# A helical minibinder for an mRNA interferase

The target is an mRNA interferase, an RNA-cleaving bacterial protein, from the Terrabacteria group.

Target sequence: MRRGEIRWADLDPGRGAESNKRRPAVIVSNDGANTTAARLGRGVITVVPVTSNIDRVYPFQVLLPSATTGLAHDSKAQAEQVRSIAGERVGSLIGTVTGVQLAALDEALRLHLAL

Starting binder, 76 residues: DEEEIDELERKVEKSKSKPKVIALASALYNYLDKEGKKELKKLFENPPSNLEEAKRYFRKFLRLAREAYEERKRRR

Co-folded model of the target and the binder:
């Protein structure tokens, strides 16, 4: 698992506006933490959920075209829904965001988190 | 929504970060027509090489978004 990978993730149980089912997600935890979690066979991975509902794209969300990501549909990363999940909930690889997409997602996280 | 577009413009013009300008362009997707949406996707597929170029693309998309928004207002 590496930062910028798009993987299926089990986001259950969610509450309210959060996604509560298996969905694509972008790994955003640092690779040192990702490698340690994988080596220990447990721990947490921080992800940003992805949705194909792009009728509204906010400034803290990043457009992810299907052509460069391996996603079935044009989608968006929802930085406002960033969360940690158990590493065992991270599933198979779908694709990897480009360097530009990852940098844009970093800025969306900073915007949402006021950093 | 007019205020939202204006705020995006202010944020972009003050920015010294190419990735930030590109990230903020995602929000213009909602205001663009079908052709504008296709062009915005190309920005994320083949990004500009520097900050000034990124701002030029953003200003182009901003103009297109405002035109599409004003056209929708007239039809209501």
């Amino acid at each position: 698992m590496r930062r910028g990978e798009i993987r299926w993730a089990d986001l259950d149980p969610g509450r309210g506006a959060e996604s509560n089912k298996r969905r694509p997600a972008v790994i955003v935890s640092n690779d040192g933490a990702n490698t340690t979690a994988a080596r220990l066979g447990r721990g947490v991975i921080t992800v940003v959920p992805v949705t194909s509902n792009i009728d509204r794209v906010y400034p803290f969300q990043v457009l992810l075209p299907s052509a460069t990501t391996g996603l079935a549909h044009d989608s968006k990363a929802q930085a406002e829904q960033v969360r940690s999940i158990a590493g065992e909930r991270v599933g198979s690889l779908i694709g990897t965001v480009t360097g530009v997409q990852l940098a844009a997602l970093d800025e969306a996280l900073r915007l949402h988190l006021a950093l | 929504d007019e205020e939202e577009i204006d705020e995006l413009e202010r944020k972009v013009e003050k920015s010294k970060s190419k990735p930030k300008v590109i990230a903020l362009a995602s929000a213009l997707y909602n205001y663009l027509d079908k052709e504008g949406k296709k062009e915005l996707k190309k920005l994320f597929e083949n990004p500009p090489s520097n900050l000034e170029e990124a701002k030029r693309y953003f200003r182009k998309f901003l103009r297109l978004a405002r035109e599409a928004y004003e056209e929708r207002k007239r039809r209501r």

The site on the target has two parts. One runs from a loop (Ile54 to Pro59) through a strand (Gln61 to Leu63) to Pro65, Thr68 and Asp74. The other is a helical face bearing Val100, Ala103, Ala104 and Glu107. The binder meets them mainly with its second and third helices.

Nothing here is measured: structures and outcomes alike are computed predictions. Each step edits the best binder so far, called the incumbent, and edits are carried forward only when the variant replaces it.

Step 1. Consider Ala27 to Ser with Tyr57 to Arg. The pair helps predicted binding, and the variant becomes the incumbent. Ser27, in helix 2, rests against target Pro59 as alanine does, while neither side chain at binder position 57 keeps a target contact. Binder Ser26 gains packing with target Val62 and Leu63, although binder Asn30 and Glu45 lose packing with target Val57 and Pro65, respectively. Helix 2 may sit better on the strand, but neither edit can be credited alone.

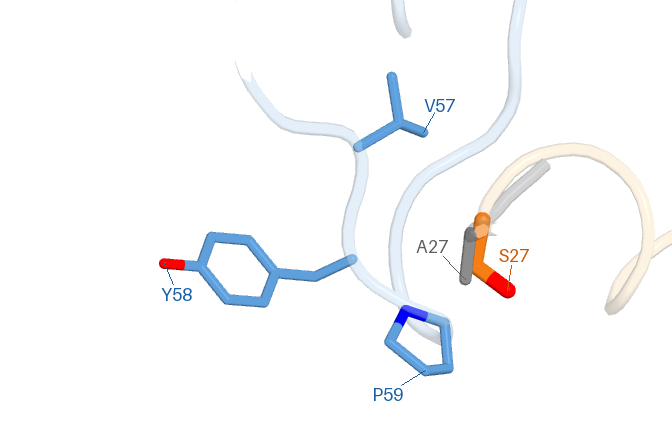
Ala27 to Ser near target Val57, Tyr58 and Pro59, with the old side chain gray, the new one orange and target residues blue. Only one of the repeated predictions is pictured each time, with dashes for its possible hydrogen bonds; the text follows the consensus of the predictions, so the two can differ.

Step 2. Judged against the incumbent, the variant with Pro19 to Lys and Glu45 to Lys has a looser predicted hold. Lys19 keeps proline's contact with target Ala103, but Lys45, in helix 3, gives up glutamate's contact with target Thr68. That loss, or the removal of a rigid proline early in helix 2, may outweigh a new contact between binder Ala23 and target Glu107.

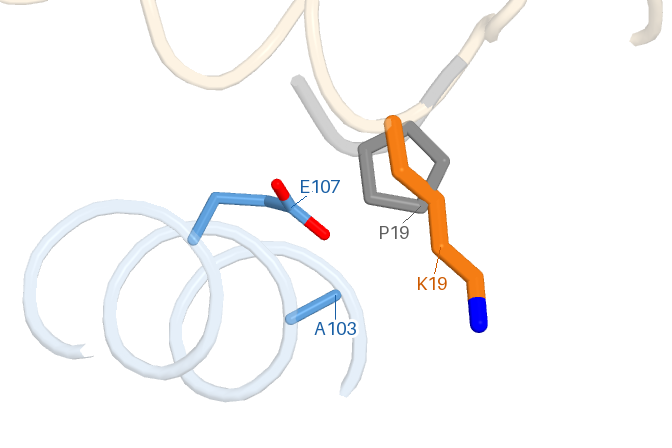
Pro19 to Lys, with target Ala103 and Glu107.

Step 3. For Ser26 to Asn with Ser27 to Ala, the prediction is this: the variant binds far worse. In the incumbent, Ser26 fits against target Val62 and Leu63 and hydrogen-bonds to the Leu63 backbone, while Ser27 meets target Pro59. The variant cannot be placed reliably on the target, so crowding by the larger asparagine is only a conjecture.

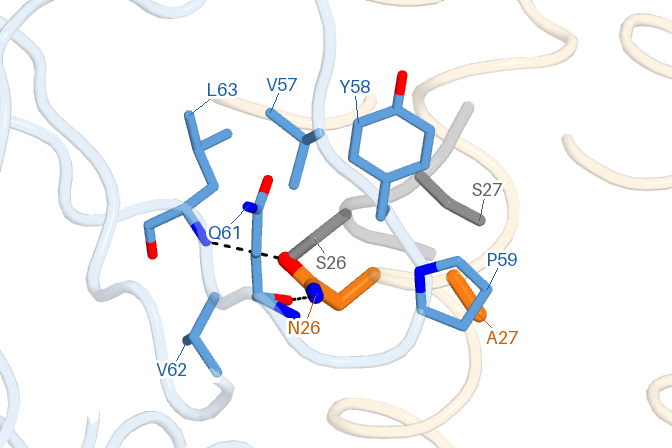
Ser26 to Asn and Ser27 to Ala, with target Pro59, Val62 and Leu63.

Step 4. With Glu4 to Leu and Phe44 to Ile, computed binding comes out about equal to the incumbent's. In helix 1, Leu4 trades a salt bridge to target Arg56 for contact with target Pro59. In helix 3, Ile44 retains target Leu63 and Pro65 but not Gln101. Helix 2 sheds some packing, while binder Glu45 regains target Pro65. The gains and losses appear to cancel, and the incumbent stays.

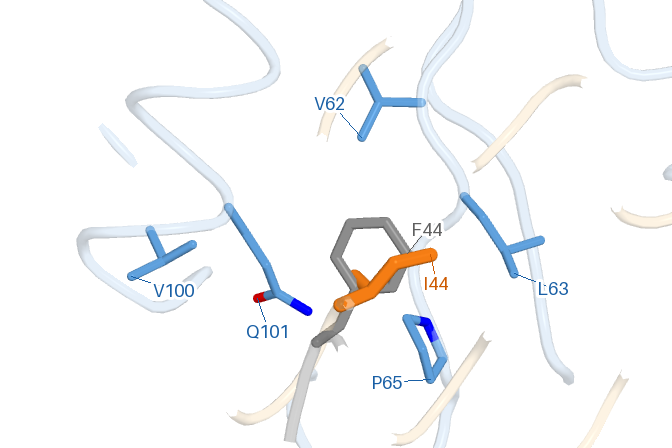
Phe44 to Ile, with target Leu63, Pro65 and Gln101.

Step 5. For Glu4 to Val with Phe44 to Ile, binding is expected to deteriorate. Binder Ile44 again meets target Leu63 and Pro65, but Val4 loses the bridge to target Arg56 and finds no lasting replacement. Only position 4 distinguishes this variant from the previous one, which suggests that valine is too short to compensate as leucine does, or suits the helix less well.

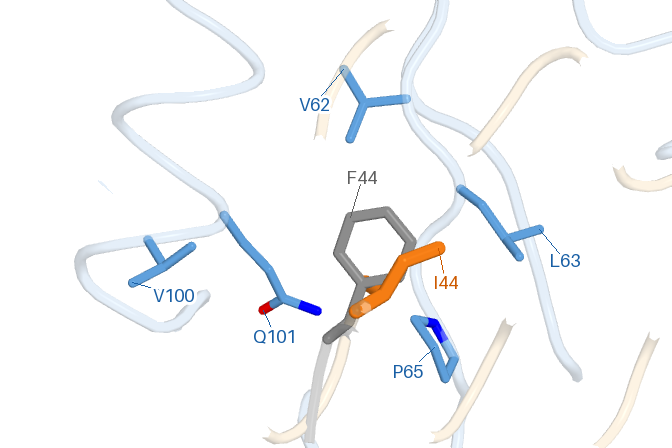
Phe44 to Ile, beside target Val62, Leu63, Pro65 and Val100.

Step 6. Take Ile22 to Tyr with Asn30 to Arg, both in helix 2. Together they hurt modelled binding. Tyr22 keeps target Val100 and also reaches Ala104. Arg30, however, forfeits asparagine's hydrogen bonds to the backbone of target Asp55, Arg56 and Val57, and puts a positive charge beside Arg56. Repulsion is a plausible cause, though the bulk of tyrosine may contribute.

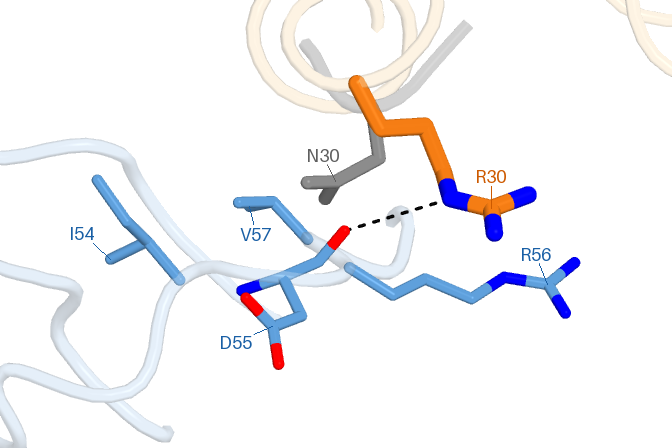
Asn30 to Arg, with target Ile54, Asp55, Arg56 and Val57.

Step 7. Compared with the incumbent, the Pro19 to Leu variant is predicted to hold the target more loosely. Both side chains lie against target Ala103, so the contacts offer no explanation. Since both replacements of this proline occur in poorer variants, its ring may help shape the start of helix 2.

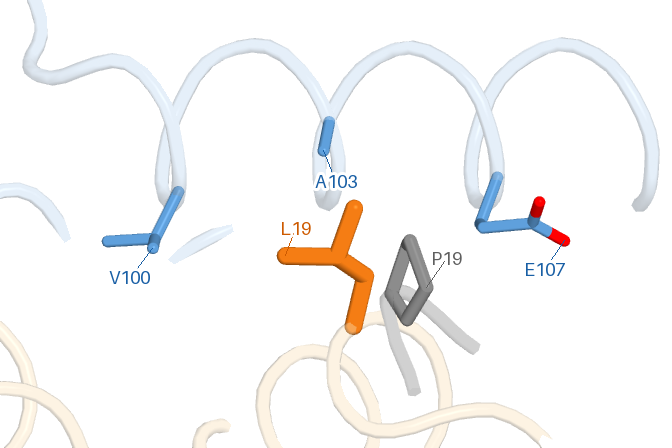
Pro19 to Leu, with target Val100, Ala103 and Glu107.

Step 8. Ser17 to Val with Lys20 to Arg gives this result: the variant is computed to bind about the same. Binder loop position 17 only grazes target Glu107 with either side chain. Arg20 keeps lysine's packing against that glutamate and adds a salt bridge. Exposed ion pairs often yield little because water competes for both partners, which may apply here. Neither edit is kept.

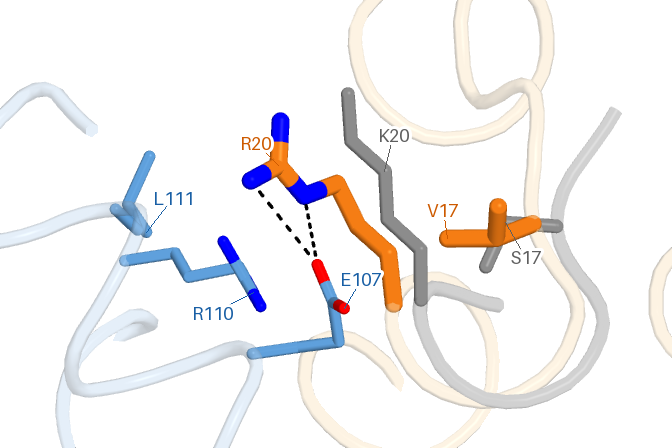
Lys20 to Arg and Ser17 to Val, with target Glu107, Arg110 and Leu111.

Step 9. With Phe61 to Leu, predicted binding comes out stronger than the incumbent's, and the edit is carried forward. Neither residue at this helix 4 position makes a persistent target contact, so the interface does not account for the gain. The smaller side chain may let the binder's own helices settle together more favorably.

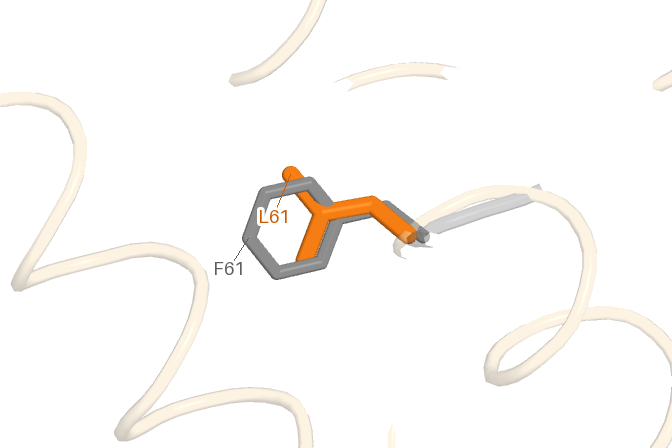
Phe61 to Leu, with no target residue near enough to draw.

Step 10. For the combination of Lys20 to Met, Ser26 to Gln and Tyr29 to Arg, binding is expected to deteriorate sharply. In the incumbent, these helix 2 residues span the site: Lys20 meets target Glu107, Ser26 bonds to the target strand, and Tyr29 covers target Ile54, Val57 and Leu63. No dependable arrangement emerges for the variant. A longer residue at the strand and a charge on the nonpolar patch are both plausible faults, but they cannot be separated.

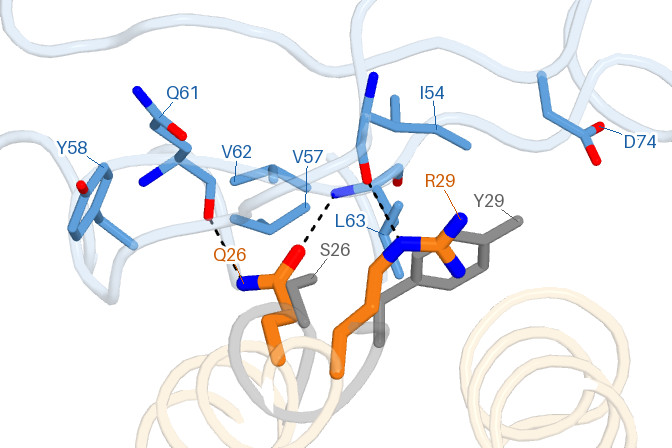
Ser26 to Gln and Tyr29 to Arg, with target Ile54, Val57, Val62 and Leu63.

Step 11. Consider Glu4 to Ser, Leu40 to Lys and Lys41 to Arg. They greatly hurt predicted binding and leave the binder's placement uncertain. In the incumbent, Glu4 pairs with target Arg56, Leu40 touches target Leu63, and Lys41 lies on target Pro65 while pairing with Asp74. Burying a lysine against Leu63 could be costly, though any of the edits may share the blame.

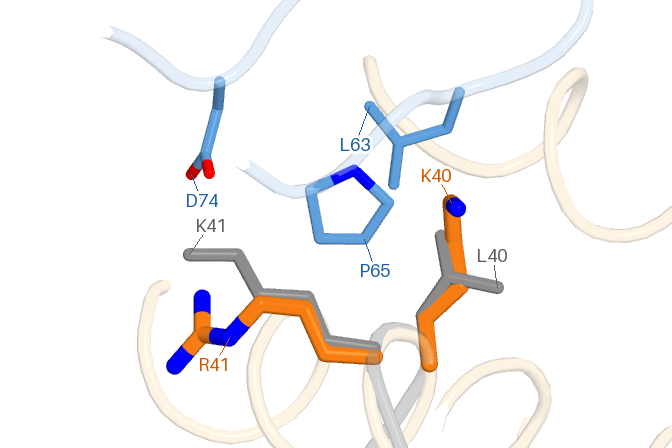
Lys41 to Arg and Leu40 to Lys, overlaid on the incumbent's pose, with target Leu63, Pro65 and Asp74.

Step 12. Judged against the incumbent, Ser26 to Asn alone gives a looser modelled hold. Asparagine keeps the hydrogen bond to the target Leu63 backbone but loses serine's packing with Val62 and Leu63. Binder Tyr29 and Lys41 gain contacts, while binder Glu4, Pro19 and Lys20 part from target Arg56, Ala103 and Glu107, respectively. Such scattered changes suggest that the larger residue tilts the whole binder.

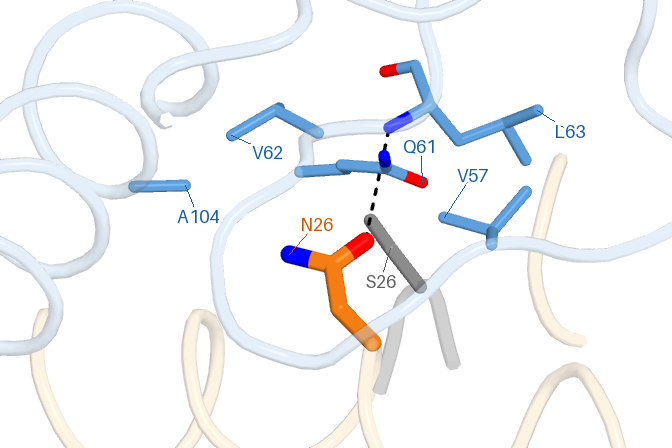
Ser26 to Asn, with target Gln61, Val62 and Leu63.

Step 13. For Lys20 to Gln, Asn30 to Gly and Leu43 to Met, the prediction is this: the variant binds far better. It becomes the incumbent. Gln20 still lies against target Glu107, and Met43, like leucine, only brushes target Val100. Gly30 gives up asparagine's hydrogen bonds to the target loop backbone and its packing with Arg56, retaining a faint touch on Asp55. These contacts do not explain the gain. Glycine may relieve crowding at the loop, but no edit is isolated.

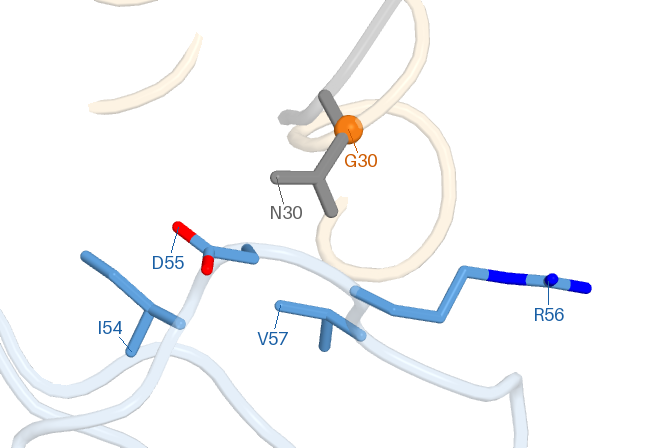
Asn30 to Gly, with target Ile54, Asp55, Arg56 and Val57.

Step 14. With Phe44 to Ile alone, computed binding comes out roughly level with the incumbent's, and phenylalanine stays. Isoleucine keeps target Leu63 and Pro65 and exchanges Val62 for Gln101, while binder Glu45 picks up target Pro65. This patch seems content with a sizeable hydrophobic side chain, aromatic or not.

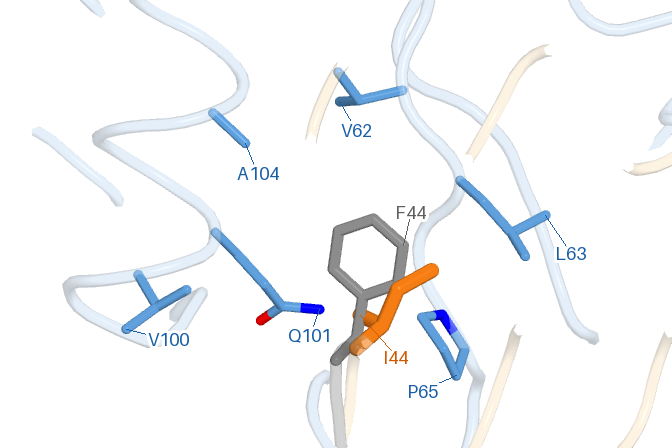
Phe44 to Ile, with target Val62, Leu63, Pro65 and Gln101.

Step 15. For Ser26 to Thr with Tyr29 to Trp, binding is predicted to deteriorate greatly. Thr26 still touches target Leu63, but loses Val62 and bonds to the backbone of target Gln61 in place of Leu63. Trp29 preserves tyrosine's nonpolar contacts and adds a hydrogen bond to the target Ile54 backbone. Added bulk at either position may disturb the fit along the strand despite that extra bond.

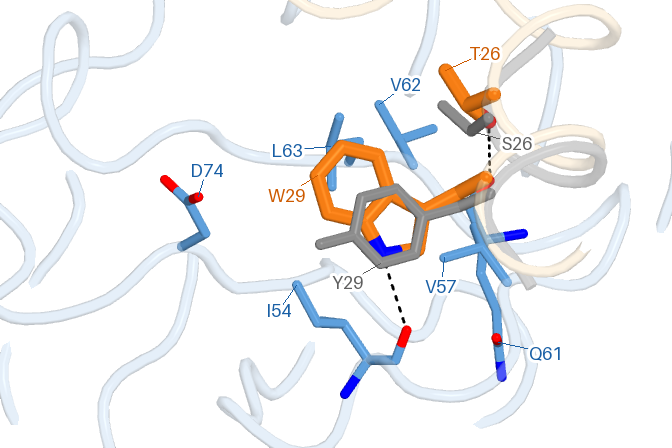
Tyr29 to Trp and Ser26 to Thr, with target Ile54, Val57, Gln61 and Leu63.

Step 16. Take Glu4 to Asp with Glu45 to Ala. They leave modelled binding essentially unchanged and are not kept. Asp4 maintains the salt bridge to target Arg56 despite its shorter reach, whereas Ala45 retains only a trace of glutamate's contact with target Thr68. Unless the two effects offset each other, that contact contributes little.

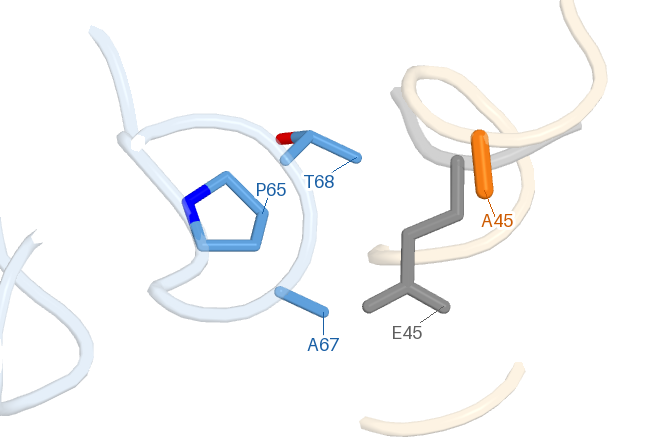
Glu45 to Ala, with target Pro65, Ala67 and Thr68.

Step 17. Set against the incumbent, the Gln20 to His variant has a looser predicted hold. Both residues rest on target Glu107, so the contacts leave the difference unexplained. A rigid ring may adapt less readily here than the flexible chains of glutamine, lysine or arginine.

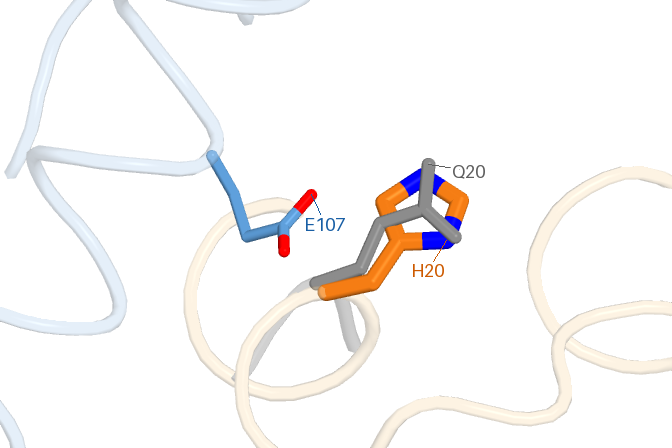
Gln20 to His, with target Glu107.

Step 18. Met43 to Phe gives this result: the variant is computed to bind far worse. Methionine's glancing contact with target Val100 disappears, and neighboring binder Phe44 loses target Val62 and Pro65, although binder Pro19 gains target Glu107. The ring may displace helix 3, which would explain how a residue at the margin of the interface has so large an effect.

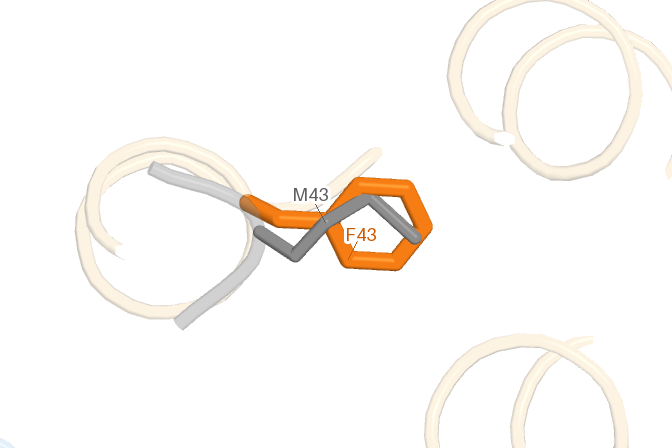
Met43 to Phe, with no target residue near enough to draw.

The best design is the variant from step 13, which has a confidently modelled interface and is predicted to bind far better than the start. It carries Lys20 to Gln, Ala27 to Ser, Asn30 to Gly, Leu43 to Met, Tyr57 to Arg and Phe61 to Leu.

Final binder: DEEEIDELERKVEKSKSKPQVIALASSLYGYLDKEGKKELKKMFENPPSNLEEAKRRFRKLLRLAREAYEERKRRR

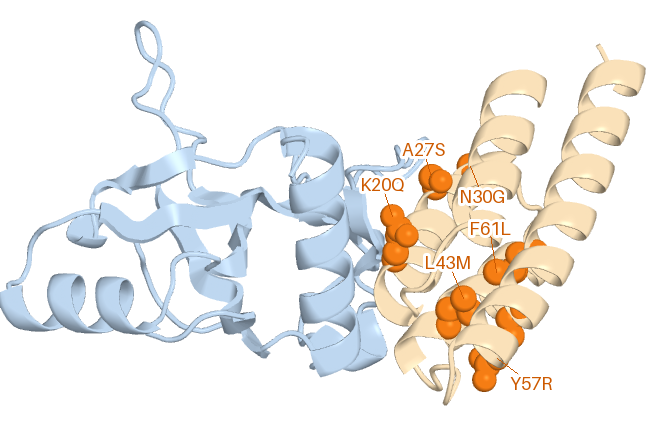
The whole final complex, with the target pale blue, the binder pale orange and side chains that differ from the start as orange spheres.

The predictions favor a close, largely nonpolar fit around target Leu63. At its center they favor a small serine at binder position 26, which both packs against the strand and bonds to its backbone. Around it, binder Tyr29 covers target Ile54, Val57 and Leu63, binder Leu40 adjoins Leu63, and Phe or Ile at binder position 44 spans target Leu63 and Pro65. Binder Pro19, Ile22 and Ala23 meet the target helix, with a flexible polar residue at position 20. At the edges, an acid at binder position 4 pairs with target Arg56, though leucine appears tolerable, and binder Lys41 pairs with target Asp74.

Away from the interface, the predictions prefer Leu to Phe at binder position 61. Binder Gln20, Ser27, Gly30, Met43 and Arg57 are supported only as parts of combined edits. Single edits argue against Leu19, His20, Asn26 and especially Phe43 in the binder. Combined edits warn, less decisively, against Val at position 4, extra bulk at positions 26 and 29, and positive charge facing the target's nonpolar patch or its Arg56.